Researcher: A lone tryptophan marks this largely helical site on 2-oxo-4-hydroxy-4-carboxy-5-ureidoimidazoline decarboxylase from jawed vertebrates.

The target sequence is: MDLNTINSMSYEQFLDTFGNIIERCPLVTAAIWSQQPFASVTELENRVFDFIESLPLAGKEGILRCHPDLAGRDLMRGTLTDESQNEQAQAGLTLLSAKEKETLGFLNLQYKAKFGFPFVICAKMSDKNKIMQELGSRLQNEQSEELQKGIAEVKKICHLRICDLFLNEKLPTKL

The starting 78-residue minibinder is: GLTEEQRKLLTFARKIARMFKKIGDNEKDVRRQIDILMEFITTFYSREDQEELLAFAEAHATTESMRRQVERLRRYLA

The predicted pose of the binder on its target:
């Protein structure tokens, strides 16, 4: 039933529903809509991942650049996308001490200066201590490794956002 | 032959064409797709890659509404 709903969505309906499964990159969602119909929600997700992997290097870096800093000004102002705001709050990033905010902000600046894109981690699978530990250790990695790790985290975020759409509304489960 | 990056750029361009073909001539959807594409292209690609993608979109704009939006994109990128 609900897969039939996904497969019959107009462009507008599909972008309104799935437009932010890849943070601030609705082009991926538009590409997936054009590939209707899907045999399962798992297939839909796999086509998202395949589209990302098919992008040129600049496109993959661009996807990473669409992601917000962790515990940045946008989180504090409440101006993130709803998904990012909720994800960072769940990881405890709204409850950082002044010292923790300063340390994470400094590490974020170092990471971006080195790699040219923000540090991306699936906050819902982590907590503030693990996030700071991972950021510190990943600063030591090579450029290509970090691109690969960042994209892997984008896929985890996407998976969980798709799952949340099942929980919150009309998004069908696989029948 | 083509480098891996050039092959991926051509594949990306083909996927863009498929999206416009399926949208058809719905002017609201064409406009939204152009805005999405414009933001992506200007953020993520070199001037040379931008021109290659734009030329591809111009070649595949088969409806009046698509041609208008692609002309808008060209003016924006100029």
């Amino acid at each position: 039933m609900d897969l039939n709903t996904i497969n019959s969505m107009s462009y507008e309906q599909f972008l309104d529903t799935f437009g932010n499964i890849i943070e601030r990159c609705p082009l991926v969602t538009a590409a997936i809509w054009s590939q209707q119909p899907f045999a399962s929600v798992t297939e839909l997700e796999n086509r998202v991942f395949d589209f990302i992997e098919s992008l040129p290097l600049a496109g993959k870096e661009g996807i990473l650049r669409c992601h917000p800093d962790l515990a940045g000004r946008d989180l504090m102002r409440g101006t993130l996308t709803d998904e990012s705001q909720n994800e960072q709050a769940q990881a405890g990033l709204t409850l950082l001490s002044a010292k923790e905010k300063e340390t994470l902000g400094f590490l974020n600046l170092q990471y971006k200066a080195k790699f040219g894109f923000p540090f991306v981690i699936c906050a819902k699978m982590s907590d503030k201590n693990k996030i700071m530990q991972e950021l510190g250790s990943r600063l030591q990695n090579e450029q290509s490794e970090e691109l690969q790790k960042g994209i892997a985290e984008v896929k985890k975020i996407c998976h969980l956002r798709i799952c949340d759409l099942f929980l919150n509304e009309k998004l069908p489960t696989k029948l | 032959g083509l480098t891996e990056e050039q092959r991926k750029l051509l594949t990306f361009a083909r996927k863009i064409a498929r999206m416009f073909k399926k949208i058809g001539d719905n002017e609201k959807d064409v406009r939204r797709q152009i805005d999405i594409l414009m933001e992506f292209i200007t953020t993520f690609y070199s001037r040379e890659d931008q021109e290659e993608l734009l030329a591809f979109a111009e070649a595949h704009a088969t409806t009046e509404s698509m041609r208008r939006q692609v002309e808008r994109l060209r003016r924006y990128l100029a």

How do they meet?

Modeller: Every structure and binding outcome here is a computational prediction, and none comes from an assay. The binder's first two helices lie across the target, from Trp33 and Tyr11, over hydrophobic Leu27 and Phe51, to Pro56 and Leu57. Each round tests a mutation against the parent sequence, meaning the best design so far.

Researcher: What's the binding outcome of D29Y?

Modeller: A predicted reduction. On binder helix 2, Asp29 rests against target Tyr11, near the like charge of target Glu12. Tyrosine touches both, but Glu12 switches its salt bridge from binder Lys28 to Arg32. The added bulk may cost more than removing the repulsion gains.

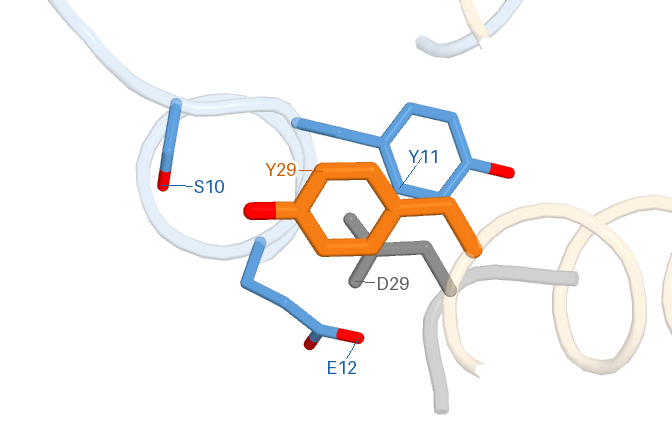
D29Y beside target Tyr11 and Glu12, with the old side chain gray, the new one orange and target residues blue. Dashes in these pictures mark polar contacts in a single prediction; the text goes by what most predictions agree on, which may be fewer bonds.

Researcher: How's binding affected by F12P?

Modeller: Very negatively, in the prediction. Phe12, on binder helix 1, nestles against target Leu27, Phe51 and Leu55, whereas the proline variant cannot be placed reliably. Proline removes the aromatic ring and probably distorts the helix too.

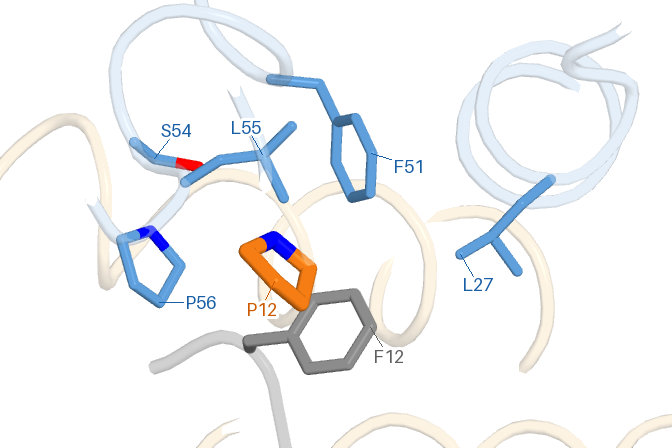
F12P laid onto the parent's pose, with target Leu27, Phe51 and Leu55.

Researcher: Is the R18D variant a stronger binder than the parent sequence, or a weaker one?

Modeller: A much stronger one, as modelled, and it becomes the parent sequence. Neither residue at this helix 1 position touches the target steadily. Elsewhere, binder Ile36 and Leu37 gain contact with target Leu15 and Leu27 respectively, while binder Lys15 and Lys22 lose hydrogen bonds. An acid between those lysines might stabilize the helix, but the contacts don't clearly explain the gain.

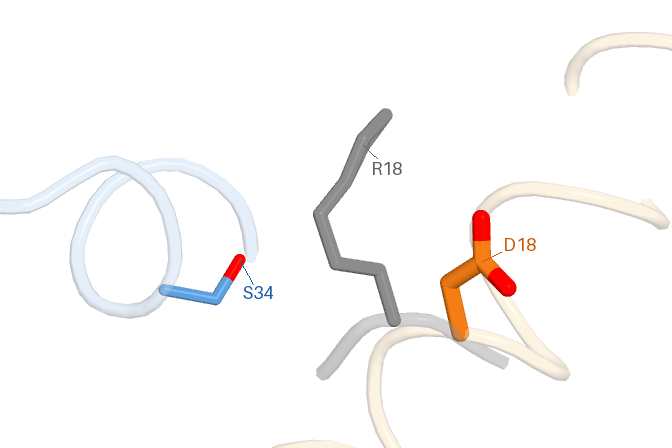
R18D with target Ser34.

Researcher: What's the outcome of F12V?

Modeller: A large predicted reduction. The ring's contacts with target Leu27, Phe51, Leu55 and Pro56 give way to another uncertain binding arrangement. Valine is hydrophobic and keeps the backbone hydrogen bond that proline lacks, which suggests this patch needs phenylalanine's size and shape.

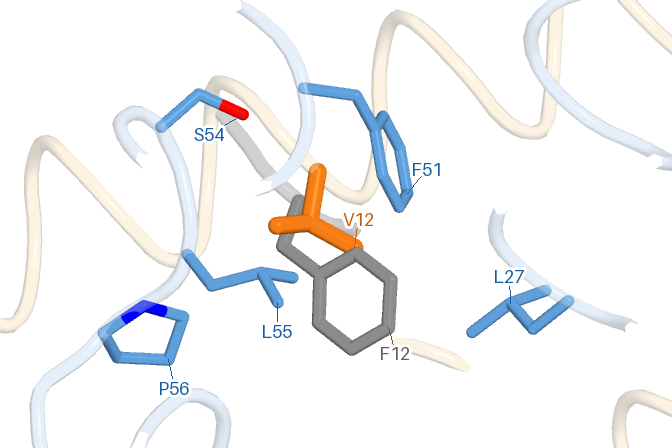
F12V with target Leu27, Phe51, Leu55 and Pro56.

Researcher: How does Y45E affect binding?

Modeller: Negatively, by the computation. Tyr45, in a binder loop, has no persistent target contact in this parent. Glutamate forms a salt bridge with target Arg65 but also approaches target Glu61, whose like charge may offset the benefit.

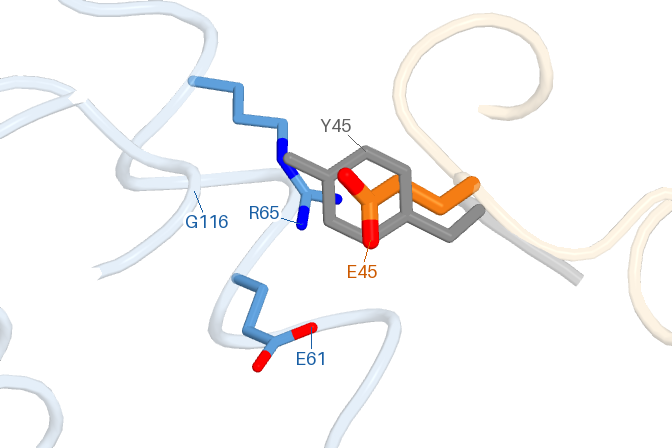
Y45E near target Glu61 and Arg65.

Researcher: Which better describes Q33I, stronger or weaker?

Modeller: Far weaker, the prediction says. Gln33, on binder helix 2, both leans on target Tyr11 and hydrogen-bonds to it. Isoleucine keeps the contact but cannot make the bond, so that polar interaction probably matters.

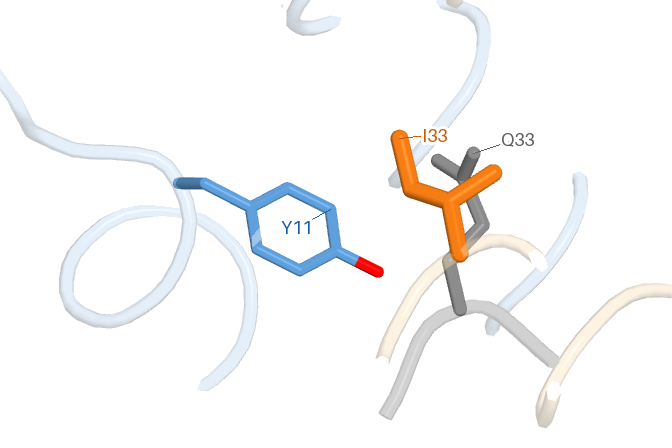
Q33I beside target Tyr11.

Researcher: What comes of E5G?

Modeller: A large drop in predicted binding. Glu5, early in binder helix 1, lies against target Pro56 and Leu57 and hydrogen-bonds to the Leu57 backbone. Glycine has no side chain and keeps none of this, likely freeing that end of the helix.

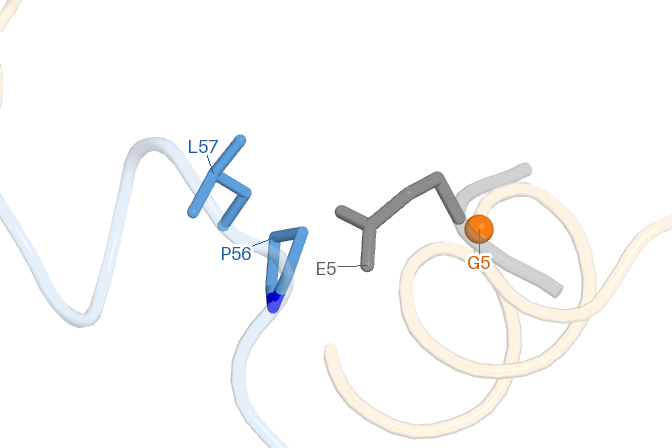
E5G with target Pro56 and Leu57.

Researcher: How's binding affected by Y45K?

Modeller: Negatively, as modelled. Lysine reaches target Arg65, where tyrosine has no steady partner. Since both charges lose ground here, tyrosine may suit the binder's loop better, though the contacts don't establish why.

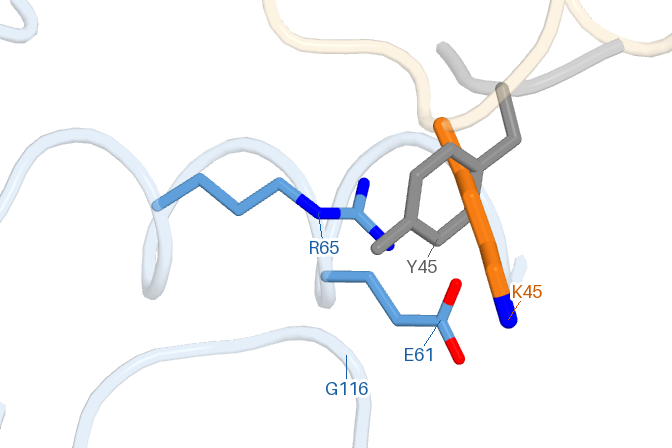
Y45K near target Glu61 and Arg65.

Researcher: Does I16M make a stronger binder or a weaker one?

Modeller: A stronger one in the prediction, so it joins R18D in the parent sequence. Neither isoleucine nor methionine at this helix 1 position holds a target contact, and the only addition is binder Arg32 meeting target Tyr11. Flexible, unbranched methionine may help the helices settle, but that is conjecture.

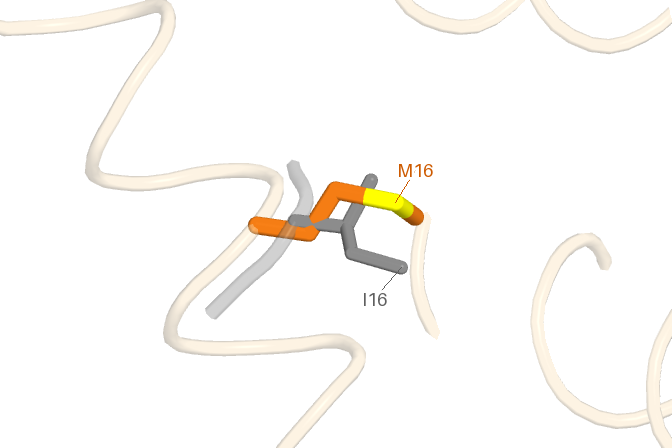
I16M, with no target residue close enough to draw.

Researcher: What's the binding outcome of D29L?

Modeller: A steep computed reduction. Leucine keeps aspartate's contact with target Tyr11 and adds target Glu12, which again pairs with binder Arg32. Binder Leu37 also loses target Leu27. As with tyrosine, a larger, greasier residue seems ill suited beside this charged part of the target.

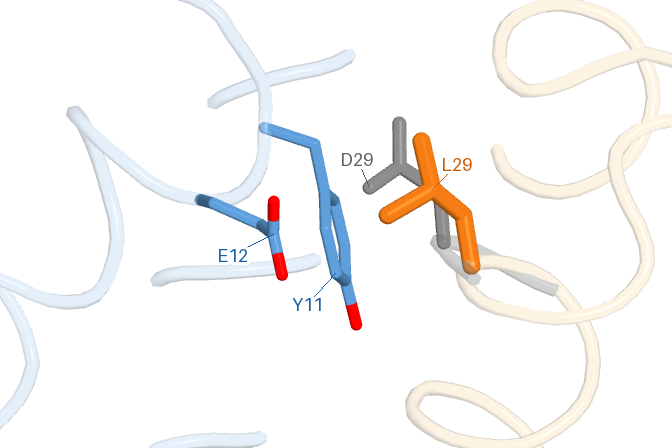
D29L beside target Tyr11 and Glu12.

Researcher: And how is binding affected by D29N?

Modeller: It isn't, really, in the prediction, so the parent sequence keeps Asp29. Asparagine sits against target Tyr11 just as aspartate does. Small size and polarity appear to count for more here than charge.

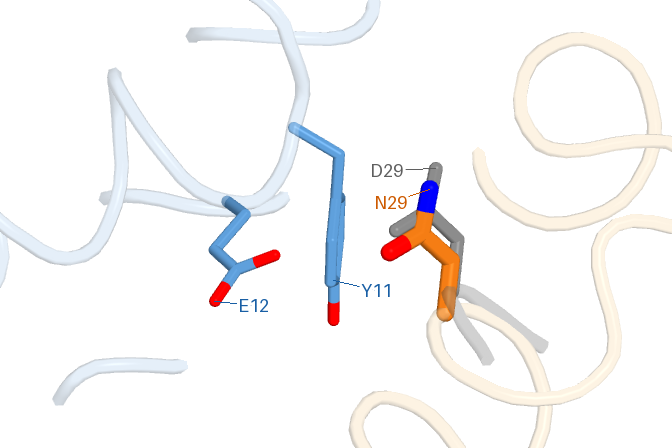
D29N beside target Tyr11 and Glu12.

Researcher: Is K8A stronger or weaker than the parent sequence?

Modeller: Neither; it is expected to bind equivalently, and isn't kept. Lys8, on binder helix 1, touches target Leu55 and Pro56, close to the like charge of target Lys60. Alanine retains only Pro56, so lost contact and relieved repulsion may cancel.

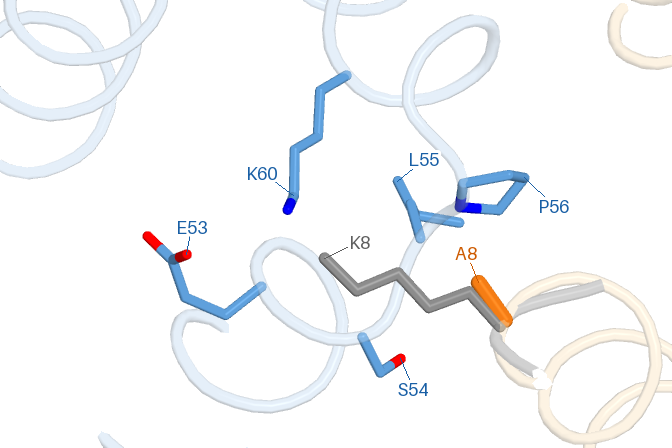
K8A with target Leu55, Pro56 and Lys60.

Researcher: What's the outcome of K15S?

Modeller: No meaningful shift in predicted binding, and the parent sequence stands. Lys15, on binder helix 1, lies against target Phe51, while serine only grazes target Ala31 and Phe51. The lysine's contact seems dispensable.

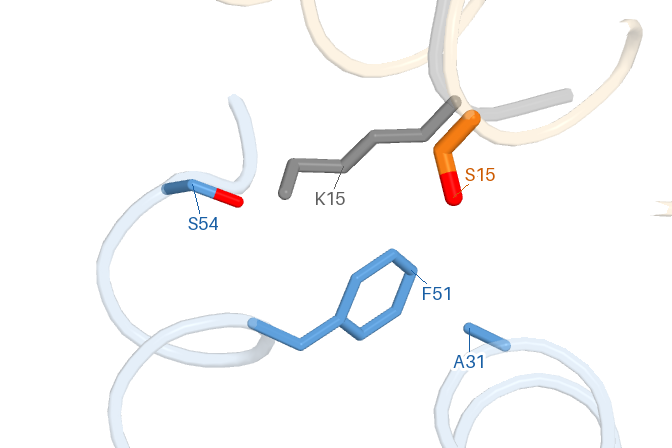
K15S with target Ala31, Phe51 and Ser54.

Researcher: How does K8Y affect binding?

Modeller: Very negatively, as computed. Tyrosine keeps lysine's contacts with target Leu55 and Pro56 and adds Ser54, while binder Phe44 loses target Arg65. Given that alanine is tolerated, the bulky ring may shift how the binder sits, despite the extra contact.

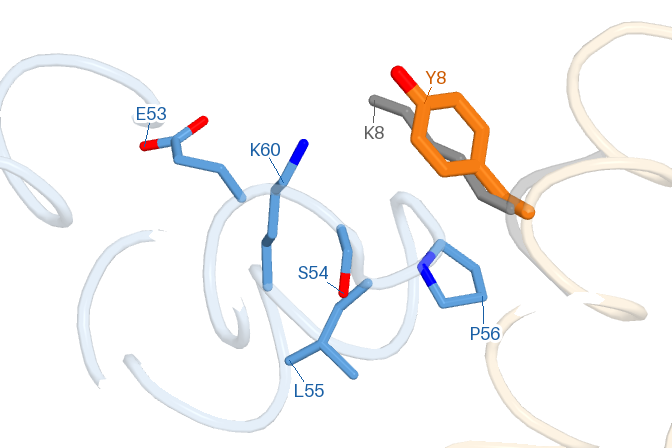
K8Y with target Ser54, Leu55 and Pro56.

Researcher: Which describes E5V, a stronger binder or a weaker one?

Modeller: A much weaker one, by prediction. Valine loses glutamate's hold on target Pro56 and Leu57, including the backbone hydrogen bond. Together with glycine, it suggests that this position needs both reach and a polar tip.

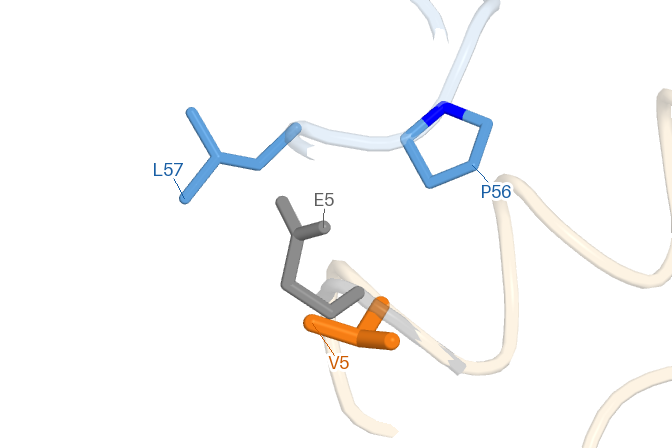
E5V with target Pro56 and Leu57.

Researcher: Which design comes out best overall?

Modeller: R18D+I16M, which has a confidently modelled interface and is predicted to bind far better than the start.

Its sequence is: GLTEEQRKLLTFARKMADMFKKIGDNEKDVRRQIDILMEFITTFYSREDQEELLAFAEAHATTESMRRQVERLRRYLA

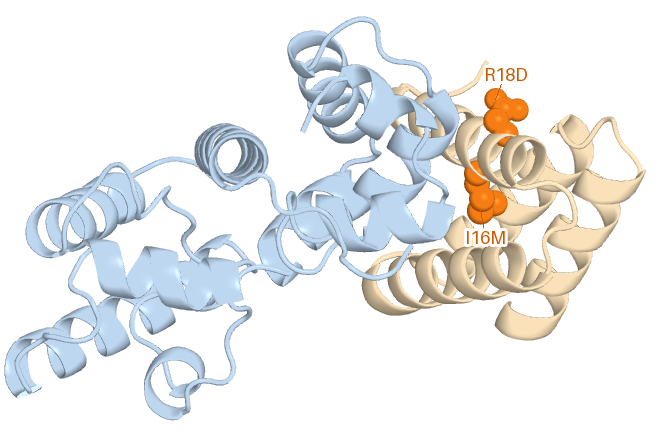
The final complex, with the target pale blue, the binder pale orange and the side chains changed by R18D+I16M as orange spheres.

Researcher: So what does this target want from a binder?

Modeller: The predictions favor a large aromatic at binder position 12 against target Leu27, Phe51 and Leu55, flanked by hydrogen bonds from binder Glu5 to the target's Leu57 backbone and from binder Gln33 to target Tyr11. Binder Ile36, Leu37 and Phe40 also cover target Leu27, and binder Lys28 and Arg32 pair with target Glu12 and Asp16, though no mutation tests these.

Away from direct contact, the predictions favor Asp18 and Met16 in the binder. They prefer a small polar residue at position 29 and tyrosine over either charge at 45, and they tolerate alanine at 8 or serine at 15. They argue against shrinking Phe12, removing the hydrogen-bonding groups at 5 and 33, or placing a bulky ring at 8 or 29, even when it adds contacts.